# Side-chain changes in a nanobody against an ArsR family regulator

The target was an ArsR family transcriptional regulator from Gammaproteobacteria.

Target sequence: MKNAKQSRCVIGIKGQSPDPDFPVDIWFDSLKSVANVLSKENQQLLKVIAEQQPQSVTELATLTGRAVSNVSRTLKTLDGLGIVRLVSSDYANTKKIELEYQKFLVLV

Starting nanobody, numbered sequentially along the chain: QVQLVESGGGLVQAGGSLRLSCAASGRTLSDYDVGWFRQAPGKEREFVAAISRSGGSTYYADSVKGRFTISRDNAKNTVYLQMNSLKPEDTAVYYCAAIYPLYTPTSSISRVYWGQGTQVTVSS

This is the structural model for those sequences.
């Protein structure tokens, strides 16, 4: 098993004092915004990515029962935050989805 | 992911100069604000300098203003910190950070990537 240290994303809330023992990867403006981005549905999406390794956004949408447009917007947000990485494949308009984190630590 | 590697640290006499480099891989720094931070033993990590993704805005802590200059070279995917008139109080591990702001209609979120740091030691 590979070292899981880099598979943990540390989340902090803006306005809190930094904790030197837990360097923050992503600062959110509120716990509500954390819950919106890491909703139950989005946590399930990440679990499907980790477990089933879909080869496209369309396949991921099928596996999760979500609309392709909804999954695509969610993945774009998660890619910007570095939670997933969308990598262009050899096939036109096909994007490989790489999960960067398996666990989240939210500092309150 | 963005990987950041600091370099250019070392031992220097008071009054001397050093130039730190923060080289990035994985993603281009042109999409990121970049900051330098430092941490002396037993102290909290403190802000030193920052440069906007456009390069048009720079910011400095009062303790380094006039002595340190931050700059970026997007072609080399690198940010620099020129440190002049160094003092023993500048002794610390220096870290660069790449900061990606993400805005939704209801949220302001910042993704931060940290380097591993480079030691700067200023002897009297």
């Amino acid at each position: 098993m590979k070292n899981a240290k880099q598979s943990r994303c540390v989340i902090g809330i803006k306005g809190q004092s930094p904790d030197p023992d837990f360097p923050v990867d992503i600062w959110f403006d509120s716990l509500k915004s954390v819950a919106n981005v890491l909703s139950k549905e989005n946590q399930q999406l990440l679990k499907v990515i980790a477990e089933q390794q879909p080869q496209s956004v369309t396949e991921l949408a099928t596996l999760t029962g979500r609309a392709v447009s909804n999954v695509s917007r969610t993945l774009k947000t998660l890619d910007g935050l570095g939670i997933v990485r969308l990598v262009s494949s050899d096939y036109a308009n096909t994007k490989k989805i790489e999960l960067e984190y398996q666990k989240f630590l939210v500092l309150v | 992911q963005v990987q950041l590697v600091e370099s250019g640290g070392g031992l220097v006499q008071a009054g001397g100069s050093l130039r730190l480099s923060c080289a990035a891989s994985g993603r281009t720094l042109s999409d990121y604000d970049v900051g330098w931070f430092r941490q002396a033993p037993g102290k909290e990590r403190e802000f030193v300098a920052a440069i906007s993704r456009s390069g048009g805005s720079t910011y400095y802590a009062d303790s380094v203003k006039g002595r340190f200059t931050i700059s970026r070279d997007n072609a080399k995917n690198t940010v620099y910190l020129q440190m002049n008139s160094l003092k023993p109080e500048d002794t610390a591990v220096y870290y660069c950070a790449a900061i990606y702001p993400l805005y939704t209609p209801t949220s302001s979120i910042s993704r931060v990537y940290w380097g591993q740091g480079t030691q700067v030691t200023v002897s009297s």

All structures and effects on binding were computed, not measured.

## CDR1 and the CDR3 strand

The first step, S110D, replaced a CDR3 serine that hydrogen-bonded to target K14 and paired backbone to backbone with target W27. With this change, predicted binding stayed about level. Aspartate kept the pairing and formed a salt bridge with K14, apparently an even trade. The parent sequence was retained.

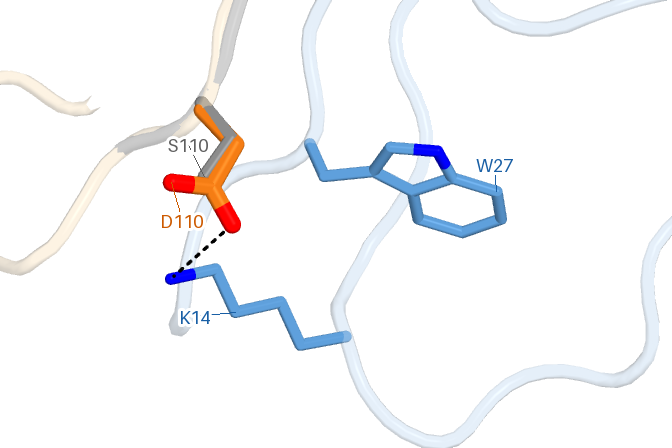
S110D beside target K14 and W27, with the old side chain gray, the new one orange and target residues blue. In every panel, a dashed line is a polar contact in that particular model; the description keeps to bonds found in a majority of the models.

R27K shortened a CDR1 arginine that formed a salt bridge with target D79 and hydrogen-bonded to its backbone. The predicted verdict was impairment. The complex could not be modelled reliably, suggesting that positive charge alone did not replace arginine's reach and multiple hydrogen-bond donors.

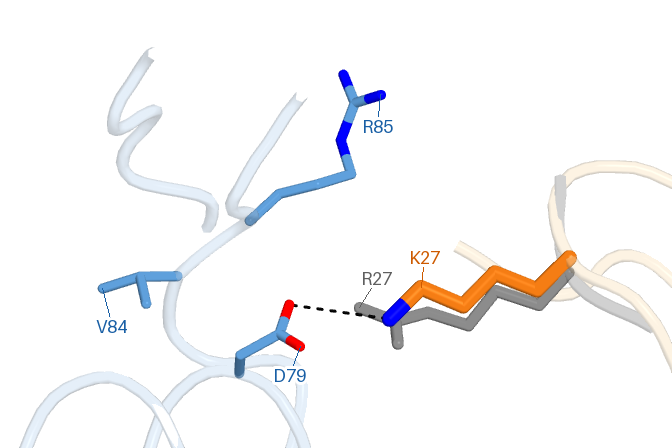
R27K with target D79, V84 and R85.

Next examined was I109N, at a CDR3 isoleucine resting against target F28 and L81. Predicted binding was greatly diminished. No dependable pose emerged, probably because a polar amide suited this hydrophobic patch poorly.

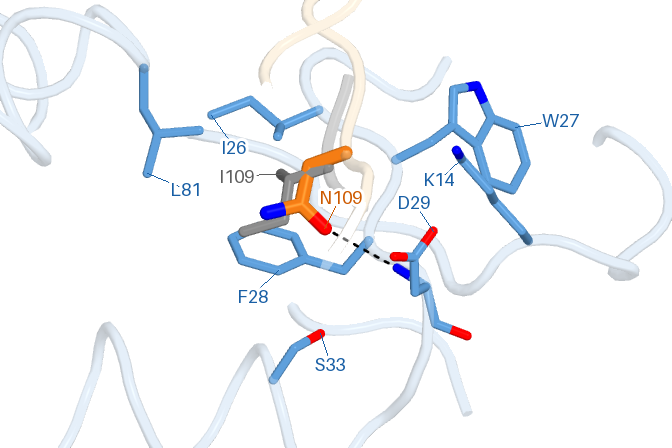
I109N with target residues including F28 and L81.

S108K and S110N together replaced serines that hydrogen-bonded to target K14 and paired with the target backbone at D29 and W27, respectively. Predicted binding went down. The pairing survived, but both positions lost K14, and the new lysine may have been repelled by it. Neither change was tested alone.

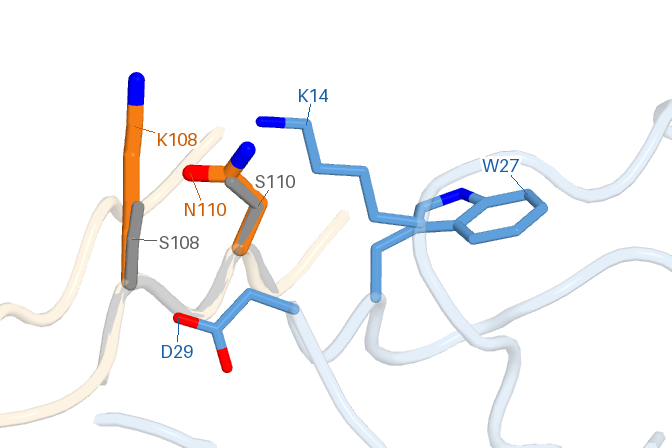
S108K and S110N with target K14, W27 and D29.

R27T and S110R altered the binder's partners for target D79 and K14. The modelled result was weaker binding. Threonine made no lasting contact, R110 kept only its backbone pairing, and binder S108 also lost K14. Both the missing salt bridge and like charges near K14 may have contributed.

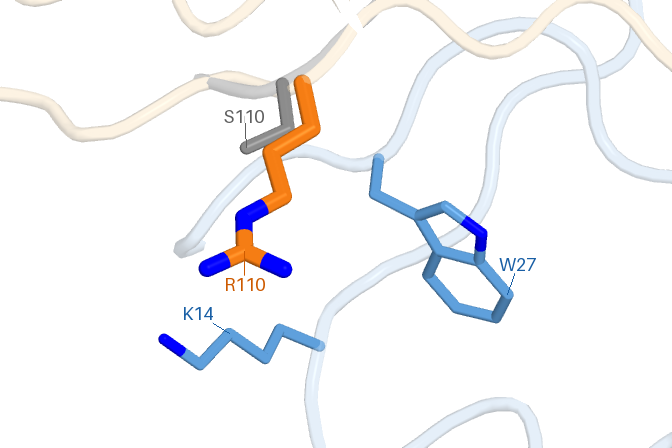
S110R with target K14 and W27.

## CDR3 around target L81

L102I and Y113R changed a leucine lying against target L81 and a tyrosine that grazed target L81 and G82. Predicted binding was sharply reduced by the pair. No reliable placement was found, and the effect of earlier branching at 102 could not be separated from that of new charge at 113.

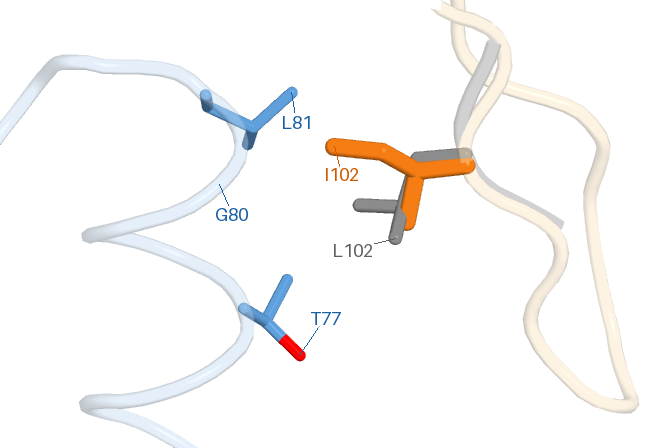
L102I with target T77, G80 and L81.

S107L and R111H came next. The serine only brushed target D29 and S33, whereas the arginine lay against target D25, I26 and L81 and hydrogen-bonded to target Y101 and the L81 backbone. Predicted binding fell steeply, leaving the pose uncertain. Histidine probably could not span arginine's contacts, although the leucine may also have mattered.

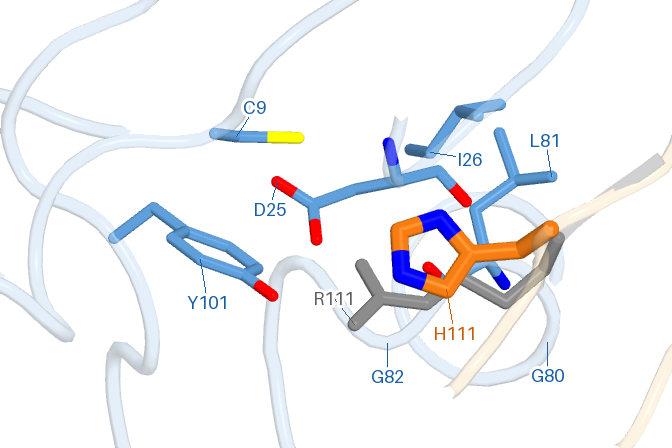
R111H, laid onto the parent's pose, with target residues including D25, I26, L81 and Y101.

L102F enlarged the leucine that touched target L81. The predicted verdict was severe impairment. The nanobody had no well-defined position, perhaps because a rigid ring did not fit against the target helix.

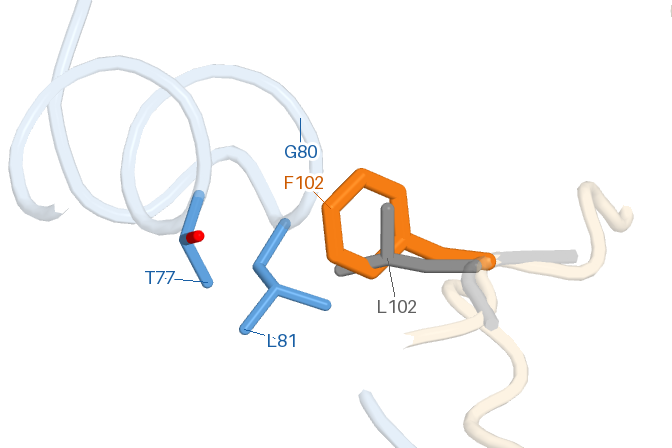
L102F with target T77, G80 and L81.

Y113L was then examined alone, at the tyrosine skimming target L81 and G82. Predicted binding was strongly diminished, and no credible pose remained. Such faint contacts did not explain the loss; the tyrosine may have supported the CDR3 conformation.

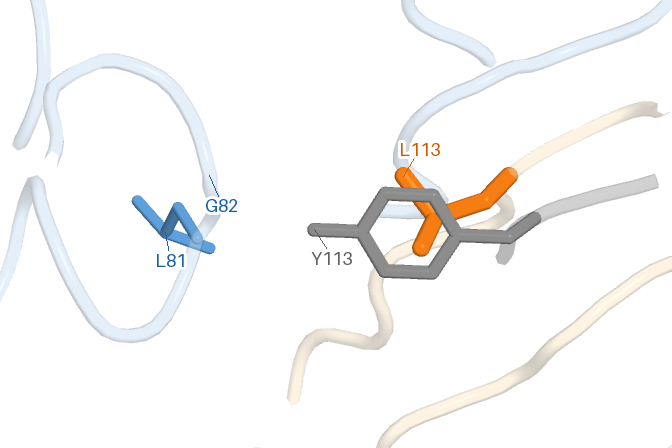
Y113L with target L81 and G82.

## The CDR3 strand and its flanks

I109M and S110T were applied to the still unchanged parent sequence, where the isoleucine touched target F28 and L81 and the serine bonded to target K14 and W27. Predicted binding went up, and the variant became the parent sequence. Methionine additionally reached target V37, while threonine preserved the serine's bonds. Binder L102 met target T77, and binder T106 and W114 gained hydrogen bonds to target S33 and V24, although the backbone of binder S108 lost K14. A longer, flexible side chain plausibly filled the hydrophobic patch better, but neither change could be credited alone.

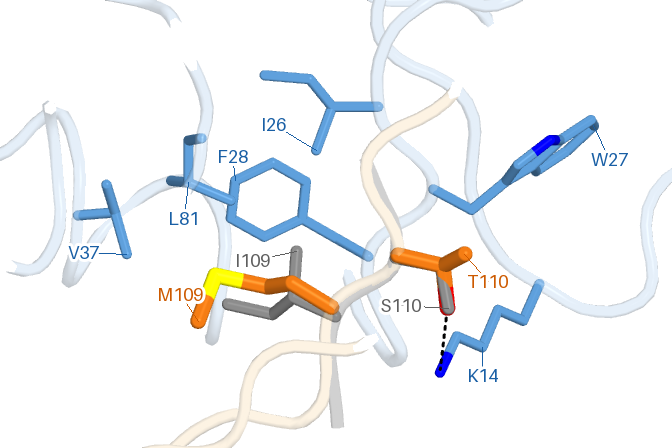
I109M and S110T with target K14, I26, W27, F28, V37 and L81.

Y100W and Y113E replaced CDR3 tyrosines, the former resting on target G80 and the latter now grazing only target G82. The predicted outcome was a large impairment, with no trustworthy pose. Tryptophan may have been too bulky, but removing Y113 had already proved costly by itself.

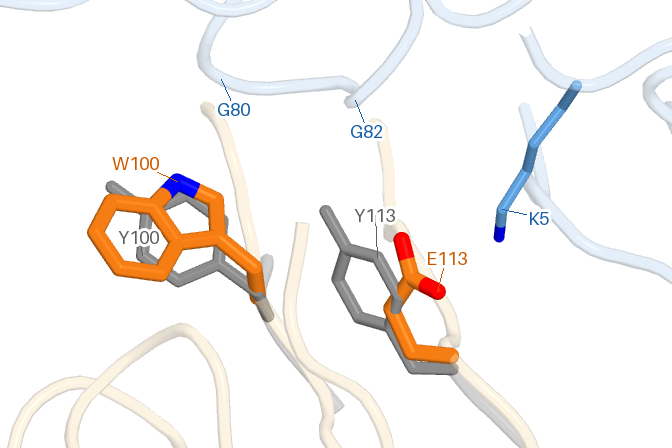
Y100W and Y113E with target K5, G80 and G82.

V112E was examined at a valine whose only contact was backbone pairing with target D25. Predicted binding was enhanced, and the change entered the parent sequence. Glutamate kept the pairing while lying against target W27 and hydrogen-bonding to it, probably helping by putting an idle side chain to use. Binder R27 gained bonds to the target backbone at D79 and V84, and framework Q1 to target E100, while binder W114 lost target V24.

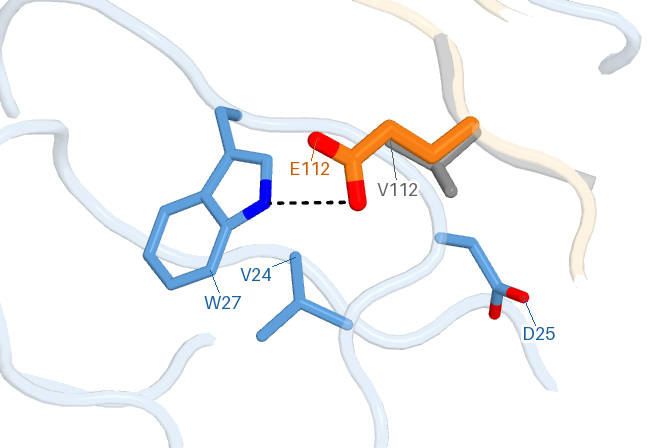
V112E with target V24, D25 and W27.

## The arginines and the helix-facing residues

R27T and M109W replaced the arginine engaging target D79, V84 and R85 and the methionine touching target F28, V37 and L81. Predicted binding dropped heavily, and the complex was no longer modelled with confidence. Lost CDR1 bonds, an oversized indole in the hydrophobic patch, or both could have been responsible.

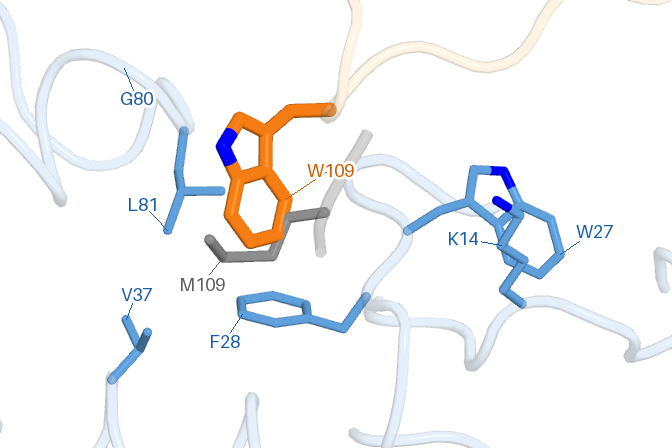
M109W with target residues including F28, V37 and L81.

R111K altered an arginine that by now formed a salt bridge with target D25, alongside its contacts with target I26, L81 and Y101. The predicted verdict was marked impairment. No stable placement emerged despite the conserved charge, implying that the flat guanidinium group and its hydrogen bonds were needed.

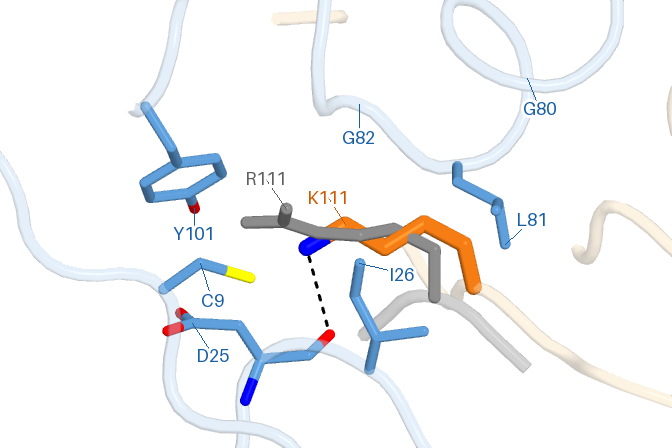
R111K with target residues including D25, I26, L81 and Y101.

S107I and M109V changed a serine now lying against target S33 and the methionine spanning target F28, V37 and L81. Predicted binding was greatly diminished. Valine lost V37, while isoleucine met target N36 and V37. Binder T106 switched from target S33 to N36, and binder S108 lost K14 and rearranged its bonds to target D29. A new salt bridge from binder R27 to target E100 evidently did not compensate. Bulk at 107 may have displaced the loop, or valine may have underfilled the patch.

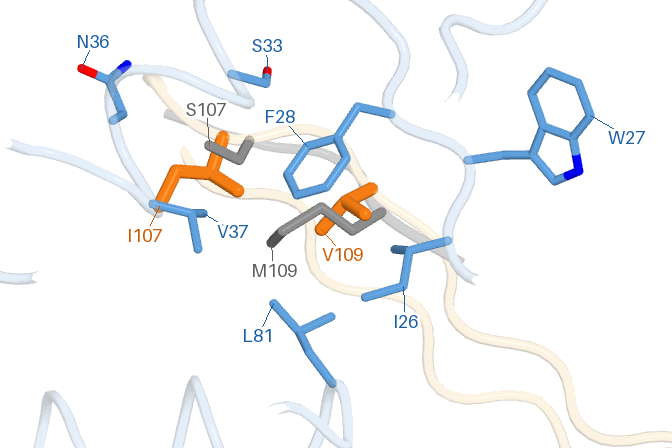
M109V and S107I with target residues including F28, S33, N36, V37 and L81.

T104L replaced a CDR3 threonine in marginal contact with target T77. Predicted binding went down sharply, and the pose was unresolved. The contact offered little explanation, though leucine may have disturbed the loop's shape.

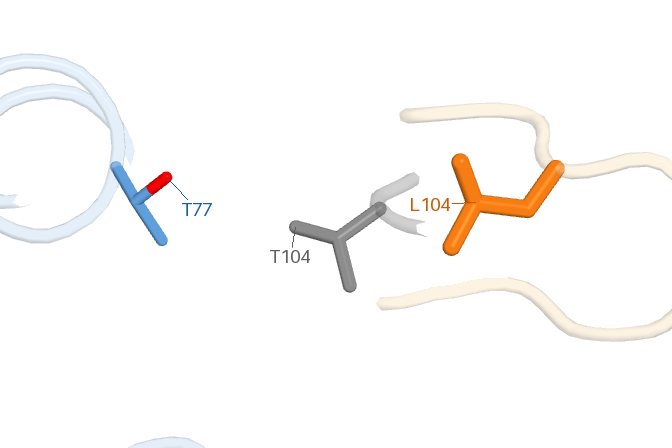
T104L, laid onto the parent's pose, with target T77.

## The resulting complex

The best design carried I109M, S110T and V112E. Its predicted binding was far better than that of the starting nanobody, and its interface was modelled with moderate confidence.

Final sequence: QVQLVESGGGLVQAGGSLRLSCAASGRTLSDYDVGWFRQAPGKEREFVAAISRSGGSTYYADSVKGRFTISRDNAKNTVYLQMNSLKPEDTAVYYCAAIYPLYTPTSSMTREYWGQGTQVTVSS

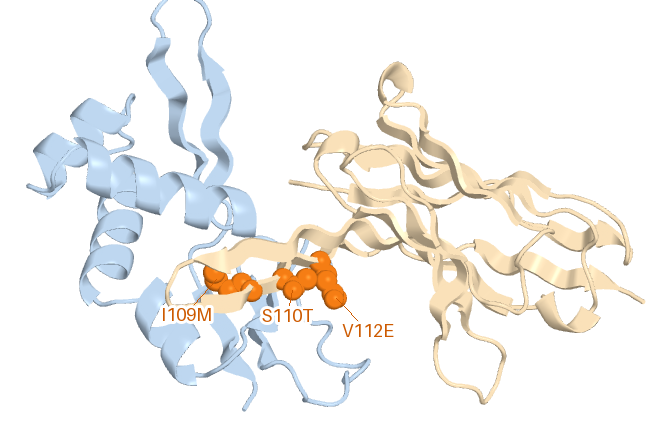
The final complex, with the target pale blue, the binder pale orange and side chains differing from the start as orange spheres.

## What the target wants from a binder

The predictions favored a CDR3 strand whose residues 108, 110 and 112 paired with the target backbone at D29, W27 and D25. Along it, they favored serine at 108 for target K14, a flexible hydrophobic residue at 109 reaching target F28, V37 and L81, and glutamate at 112 against target W27. Position 110 accepted serine, threonine or aspartate, although threonine's bond to K14 was absent from the final model. Arginine was preferred at binder 27, facing target D79, and at binder 111, amid target D25, L81 and Y101; lysine replaced neither.

The predictions disfavored asparagine at 109 and phenylalanine at 102. On the weaker evidence of paired changes, they also argued against positive charge near target K14, tryptophan or valine at 109, and larger residues at 100 or 107. Binder T104 and Y113 were best left alone, since sparse contact with the target did not make a position safe to change.